Designing a minibinder against an anti-restriction protein

The target is an anti-restriction protein from Enterobacteriaceae. The binding site is a stretch of helices and loops where aromatic and aliphatic side chains lie among acidic ones.

Target sequence: MKTKTSAPAVYVGTWAKYNNGSIEGCWFNDLTVFETESDFLAAARKFHKDEKDPEFMYQDYENFPSGMASEYGFNWAYVEGYRLAREEGCEDAWYAWVSNTGDTCFEQFRDAWLGGPYDSELEFAAQYVDECGFLSEVPDTVARYFDYEAFARDLFMELDFVDGHVFHR

Starting binder, 82 residues: MSVELRVRLYLAGAQRAAERAVEHGVPLEDLEAHVVAVARFLAELQRGRPRRRSVIRYEKDGKRYVWELSAEGIRKEVRDAD

The two are predicted to dock like this:
């Protein structure tokens, strides 16, 4: 089953409140609404304006790949890449790529992404062969014996298949 | 993916197809045509030229369609199972 992701979100409290027994805070349900990390931090400070110099604690977070968020912070580059990916309709691929590589460089993602989602490695391999036109001039009496499964196996020794998305390494 | 790797993958696929075709009694002239077709394709791949697309894909009303084209423009409609 392919993973479908949503916009990254955080619940922002403060260490001071937490240590004093309070879970007062707020959800920022779509971090991509902020143009910059500084804009996000300003909004968080406005909510916690009762503290002069709040130290934020991200008490919960959603829709981040593993390693991209914790109670101490989150990766803003992931958030920015999500926004860019959504503009092109490929946010699920971005999530999959970051999950697989840990890399949050959007240009590296775009250079690596070969398409998706596909139901299987075989589906991609068949499309790859067709798009290249490999069998178009081969006699049918030979082409019918092309072993797509063997080709797919060999192809994916060089490619990654993550949640239905295909990446070159 | 490097040209060298792509050549290797296509050669392996072409060889396997031919070996299986031989097991099923393929006429020699068809094997000859196969070799010529593979050689021509690999030469074009080495030159870096775009491959001719033989398949058109599109979506309509939530269903995916695949059309196959030949040099004569013949089309074949294929639909998802839904």
């Amino acid at each position: 089953m392919k993973t479908k992701t949503s916009a990254p979100a955080v619940y922002v409290g403060t260490w001071a409140k937490y240590n004093n027994g309070s879970i007062e805070g707020c959800w920022f349900n779509d971090l991509t609404v902020f143009e910059t990390e500084s804009d996000f931090l300003a909004a968080a400070r406005k909510f916690h304006k009762d503290e002069k110099d709040p130290e934020f604690m991200y008490q919960d977070y959603e829709n981040f790949p593993s390693g991209m968020a914790s109670e101490y912070g989150f990766n803003w580059a992931y958030v920015e890449g999500y926004r860019l990916a959504r503009e092109e309709g490929c946010e699920d691929a971005w999530y999959a790529w970051v999950s697989n590589t840990g890399d949050t460089c959007f240009e590296q993602f775009r250079d690596a992404w070969l398409g998706g989602p596909y139901d299987s490695e075989l589906e991609f391999a068949a499309q790859y062969v067709d798009e290249c036109g490999f069998l178009s001039e081969v006699p049918d009496t030979v082409a019918r014996y092309f072993d797509y499964e063997a080709f797919a196996r060999d192809l994916f020794m060089e490619l990654d298949f993550v949640d239905g998305h295909v990446f070159h390494r | 993916m490097s040209v060298e790797l792509r050549v290797r993958l296509y050669l392996a696929g072409a060889q396997r197809a031919a070996e299986r075709a031989v097991e099923h009694g393929v006429p020699l002239e068809d094997l000859e045509a196969h070799v010529v077709a593979v050689a021509r394709f690999l030469a074009e791949l080495q030159r870096g030229r775009p491959r001719r697309r033989s398949v058109i894909r599109y979506e309509k009303d939530g269903k995916r369609y695949v059309w196959e084209l030949s040099a004569e423009g013949i089309r074949k409609e294929v639909r998802d199972a839904d």

All structures and outcomes here are computed predictions, plausible but never measured. Each design mutates the running best, initially the starting binder, and is judged against it.

1. Q: Binder Arg40, in helix 2, only grazes target Glu137. Is R40Q harmful or helpful?
A: Very harmful, the prediction suggests. The binder no longer has a reliable placement on the target, and the mutation is dropped. So faint a contact does not explain so large a loss.

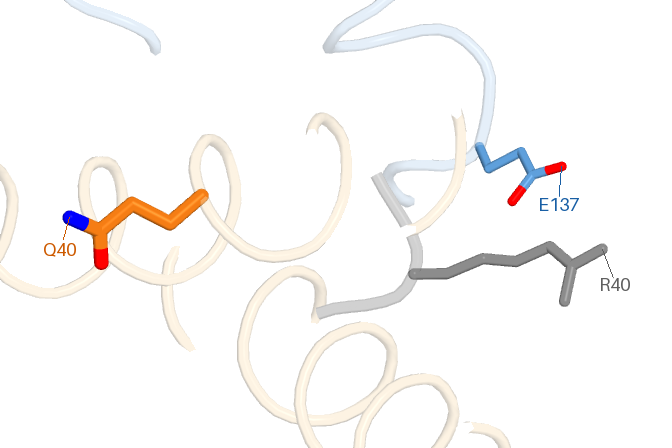
R40Q overlaid on the earlier pose near target Glu137, with the old side chain gray, the new one orange and the target's residues blue. Here and below, any dashes link polar atoms that lie close in one sampled model; the text follows the consensus of the predictions, so the two can differ.

2. Q: Binder Ala21, in helix 1, rests against target Val142 and Tyr145. Does A21F favour binding or disfavour it?
A: It strongly disfavours predicted binding, so Ala21 stays. No convincing complex forms, probably because a phenyl ring cannot fit where the helix lies so close to the target.

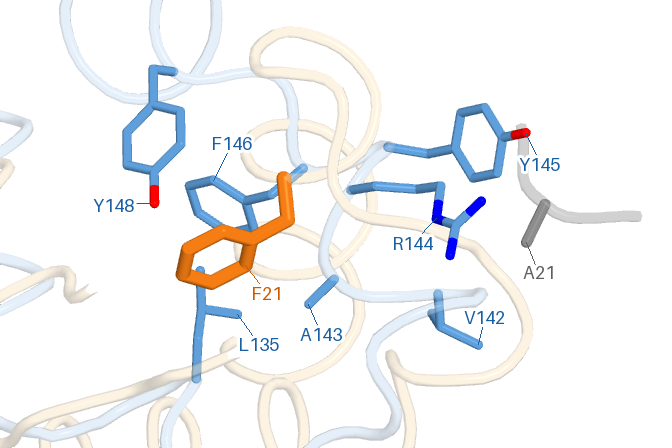
A21F overlaid on the earlier pose, among target residues including Val142, Tyr145 and Phe146.

3. Q: Binder Asp30, in helix 2, touches target Pro139 and hydrogen-bonds to Thr141. Could you say whether D30S is a favourable change?
A: No, it is predicted to be very unfavourable, and Asp30 stays. The binding pose becomes uncertain. Serine can form hydrogen bonds too, but may be too short to replace the carboxylate here.

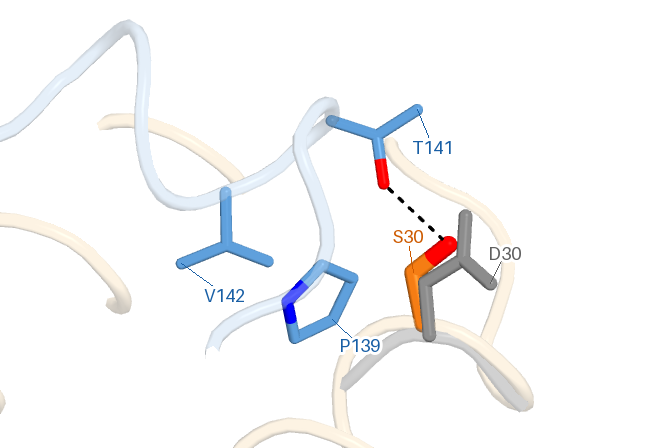
D30S with target Pro139, Thr141 and Val142.

4. Q: Binder Leu9, in helix 1, lies against target Phe151, Asp154 and Leu155. For L9R, in which direction does binding move, if any?
A: Steeply downward in the prediction, so Leu9 stays. The model finds no dependable pose. Despite the nearby aspartate, pressing a charge against phenylalanine and leucine probably costs more than a salt bridge could repay.

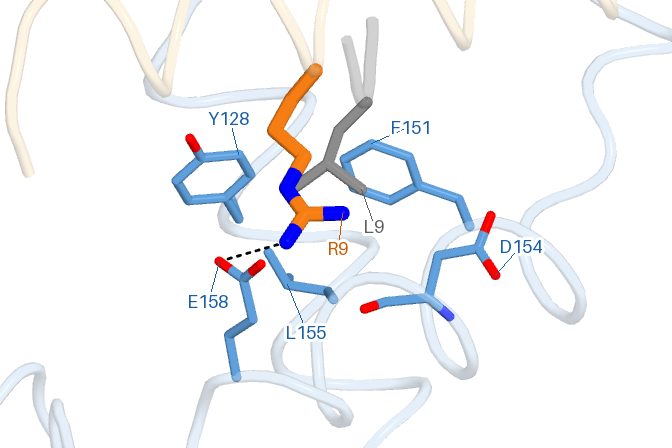
L9R with target residues including Phe151, Asp154 and Leu155.

5. Q: Binder Tyr10, in helix 1, contacts target Tyr128, Cys132, Phe134 and Phe151. Should I worry that Y10L might wreck binding?
A: No, it is predicted to enhance binding, and this design becomes the running best. Leu10 keeps only the contacts with Phe134 and Phe151. Elsewhere, binder Met1, Arg6 and Ala17 gain contact with target Glu158, Tyr128 and Tyr145 respectively, while binder Arg16 leaves target Ala150. A smaller, wholly nonpolar side chain may suit the phenylalanines and let the helix settle better.

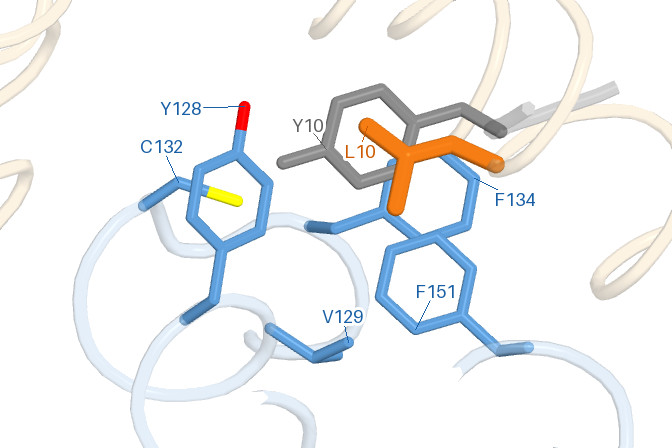
Y10L with target residues including Tyr128, Cys132, Phe134 and Phe151.

6. Q: Binder Ala17, in helix 1, sits against target Tyr145 and Phe146. Is A17S harmful or helpful?
A: Harmful, according to the model, so Ala17 stays. Serine hydrogen-bonds to the backbone of target Phe146, but the binder shifts. Its Leu10 gains target Tyr128, while its Ser54 and Leu69 lose target Cys132 and its Trp67 loses target Leu114. The new bond apparently fails to make up for lost packing.

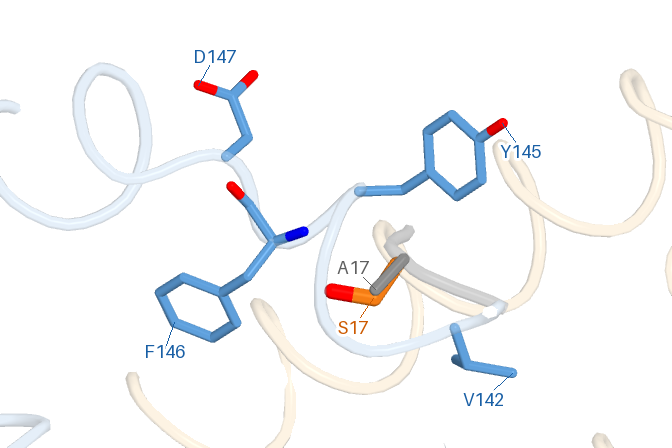
A17S with target Val142, Tyr145, Phe146 and Asp147.

7. Q: Binder Leu10 nestles against target Phe134 and Phe151. Does L10I favour binding or disfavour it?
A: It disfavours predicted binding, and Leu10 stays. Isoleucine reaches the same rings, but the pose moves. Binder Arg16 and Arg20 gain interactions, while Met1, Ala17 and Ser54 lose some. Branching next to the backbone may change how the helix seats itself.

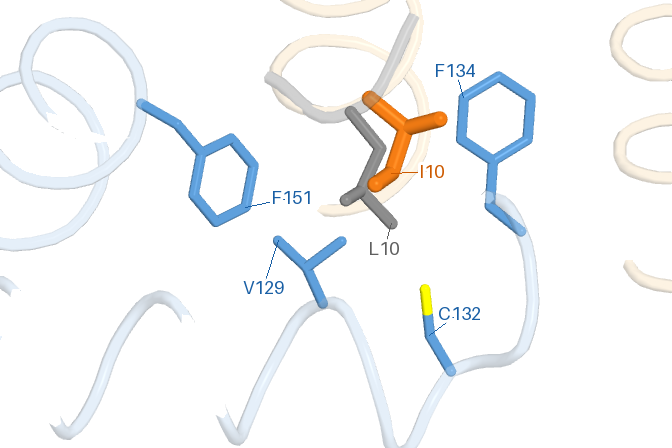
L10I with target Val129, Cys132, Phe134 and Phe151.

8. Q: Binder Ile56, in strand 1, touches target Gln127 and Glu131. Could you say whether I56N is a favourable change?
A: It is predicted to be neutral, and the running best stands. Asn56 makes no lasting contact, and binder Ser54 loses its hydrogen bond to the backbone of target Cys132. These interactions seem to contribute little.

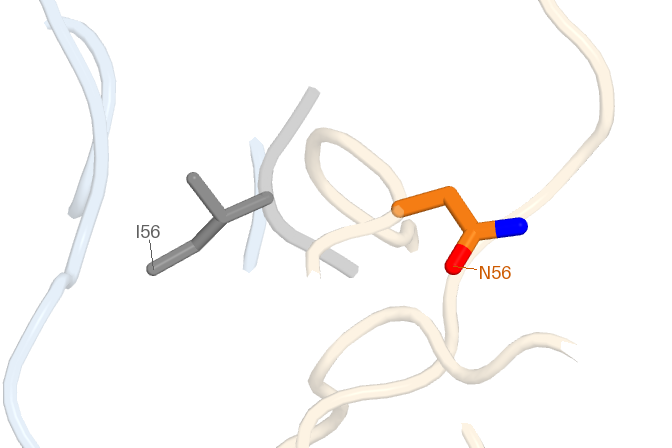
I56N with the old binder overlaid on the new pose and no target residue near enough to draw.

9. Q: Binder Arg53, in a loop, just brushes target Glu131. For R53K, in which direction does binding move, if any?
A: No clear change is predicted, so Arg53 stays. Lysine has no regular partner on the target. The binder shifts, parting its Ser54 and Leu69 from target Cys132 and its Trp67 from target Leu114. A17S lost those contacts too, which suggests that its setback arose nearer position 17.

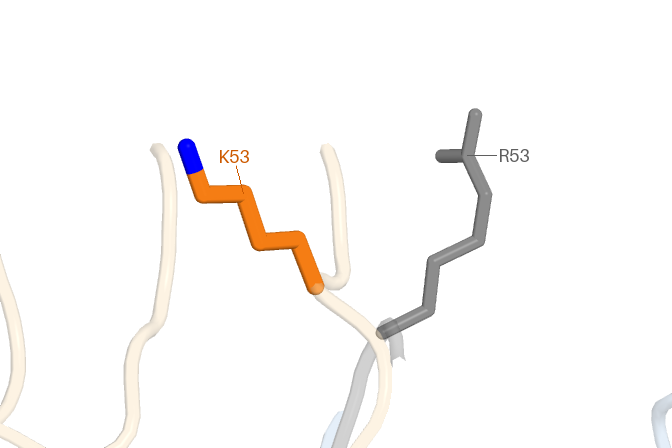
R53K, with no target residue near enough to draw.

10. Q: Binder Ala21 still meets target Val142 and Tyr145. Should I worry that A21R might wreck binding?
A: Yes, binding is predicted to worsen greatly, and Ala21 stays. The binder finds no trustworthy position. Flexible, charged arginine fares like rigid, nonpolar phenylalanine, pointing to size as the likely problem.

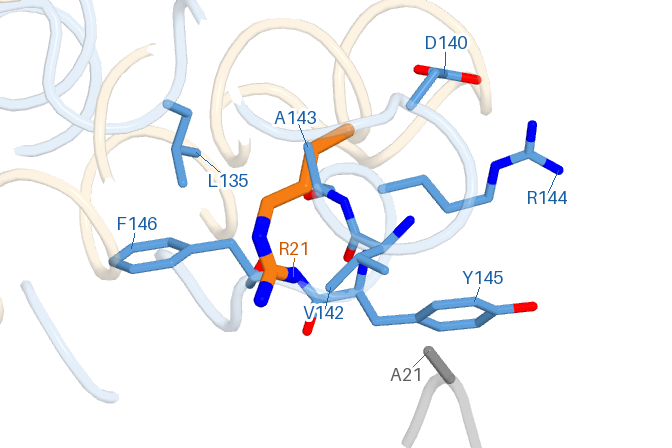
A21R overlaid on the earlier pose, among target residues including Val142, Tyr145 and Phe146.

11. Q: Binder His34, in helix 2, leans on target Val138 and Val142. Is H34F harmful or helpful?
A: Helpful, the prediction suggests, and it joins Y10L in the running best. Phe34 touches the same valines, which probably prefer its nonpolar ring to a polar imidazole. As the pose adjusts, binder Arg8 forms a salt bridge with target Glu158, binder Arg16 regains target Ala150, and binder Met1 trades target Glu158 for Tyr128. Binder Ala14 and Ala17 lose target Phe134 and Tyr145 respectively.

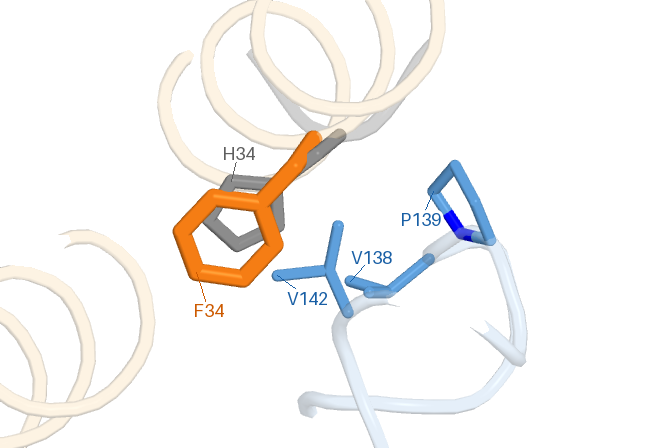
H34F with target Val138, Pro139 and Val142.

12. Q: Binder Val22, in helix 1, has no consistent contact with the target. Does V22A favour binding or disfavour it?
A: Neither, it seems from the model, so Val22 stays. Alanine also keeps clear of the target. Binder Ala21 and Asp30 gain packing while Arg20 loses a hydrogen bond, changes that may be minor or cancel out.

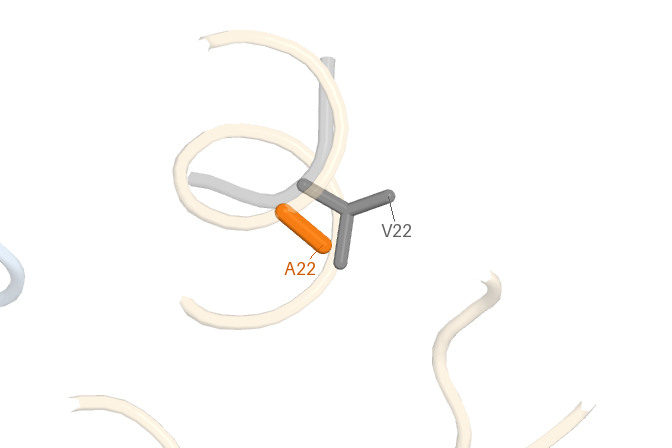
V22A, with no target residue near enough to draw.

13. Q: Binder Leu10 remains against target Phe134 and Phe151. Could you say whether L10G is a favourable change?
A: No, it is predicted to be highly unfavourable, and Leu10 stays. No well-defined complex emerges. Removing the side chain probably leaves a gap beside the phenylalanines, and glycine may also loosen the helix.

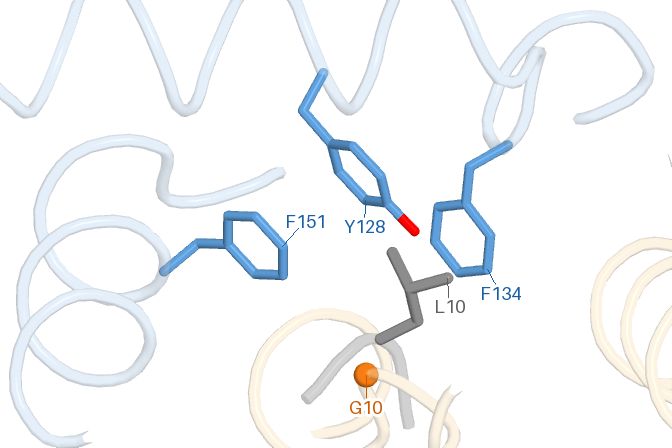
L10G overlaid on the earlier pose, with target Tyr128, Phe134 and Phe151.

14. Q: Binder Leu5, early in helix 1, touches target Glu158. For L5A, in which direction does binding move, if any?
A: Predicted binding holds about level, and the running best is unchanged. Ala5 falls out of contact, while binder Met1 exchanges target Leu159 for Glu158. A leucine lying against a charged residue probably adds little.

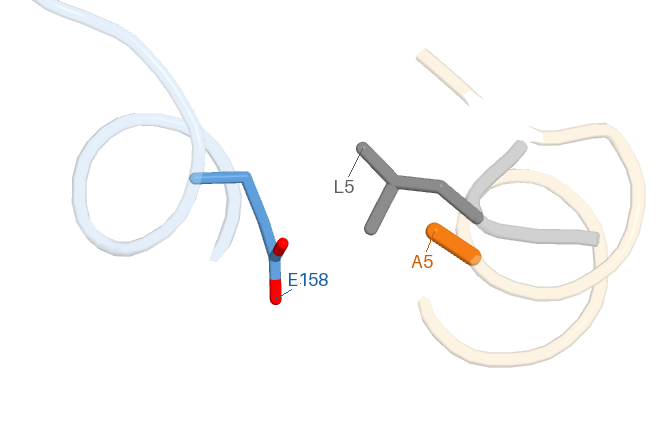
L5A with target Glu158.

15. Q: Binder Leu31, in helix 2, makes only glancing contact with target Val142. Should I worry that L31F might wreck binding?
A: Yes, a large decline is predicted, so Leu31 stays. Phe31 likewise only skims Val142. Binder Arg40 gains a salt bridge to target Glu137, and binder Arg20 loses its hydrogen bond to the backbone of target Tyr145. These contacts do not explain the decline, since V22A lost that bond harmlessly. The ring may disturb the binder's own packing.

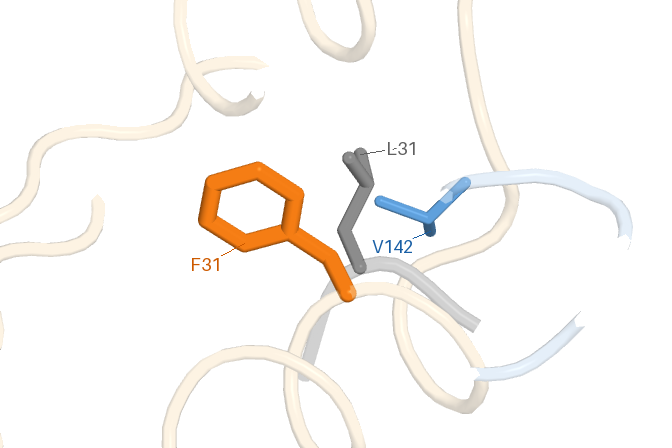
L31F with target Val142.

16. Q: Binder Leu31 again starts in light contact with target Val142. Is L31P harmful or helpful?
A: Very harmful in the prediction, and the mutation is dropped. The binder cannot be placed with any certainty. Proline probably disrupts helix 2, and together with L31F this suggests that leucine supports the binder's fold.

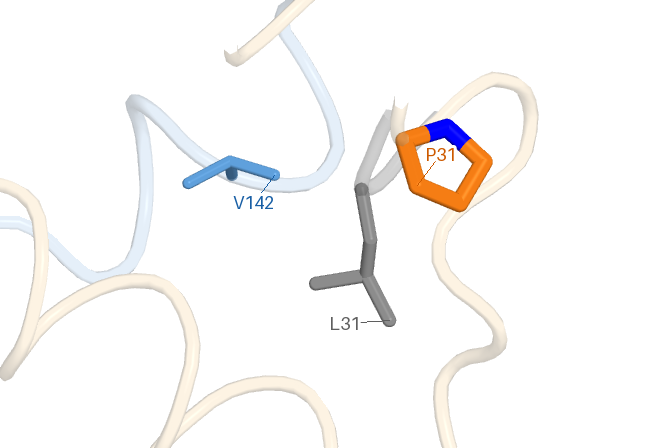
L31P with target Val142.

The best design overall carries Y10L/H34F. It is predicted to bind far better than the starting binder, with a confidently modelled interface.

Final sequence: MSVELRVRLLLAGAQRAAERAVEHGVPLEDLEAFVVAVARFLAELQRGRPRRRSVIRYEKDGKRYVWELSAEGIRKEVRDAD

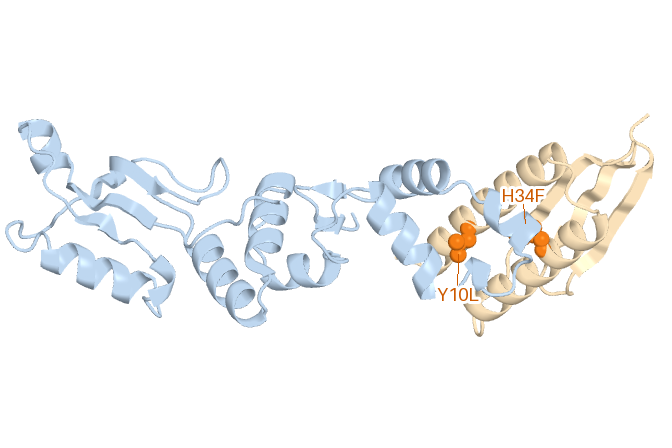
The final complex, with the target pale blue, the binder pale orange and the side chains changed by Y10L/H34F as orange spheres.

What does this target want from a binder? The predictions favour a closely fitted nonpolar face on helices 1 and 2. Binder Leu9 and Leu10 cover target Phe134, Phe151 and Leu155, with leucine preferred at position 10 over tyrosine, isoleucine and glycine. Phenylalanine at binder position 34 suits target Val138 and Val142. Alanine is favoured at binder positions 17 and 21, against target Phe146 and Val142.

Around this face, the predictions favour keeping binder Asp30, which hydrogen-bonds to target Thr141. Binder Arg8, Arg16 and Arg20 form modelled salt bridges with target Glu158, Asp154 and Asp147 respectively, though no design tests them directly. Binder positions 5, 22, 53 and 56 tolerate the mutations tried.

The predictions argue against arginine at binder position 9, serine at 17 or 30, and bulk at 21. They also favour retaining binder Leu31 and Arg40, which appear to matter despite scarcely meeting the target.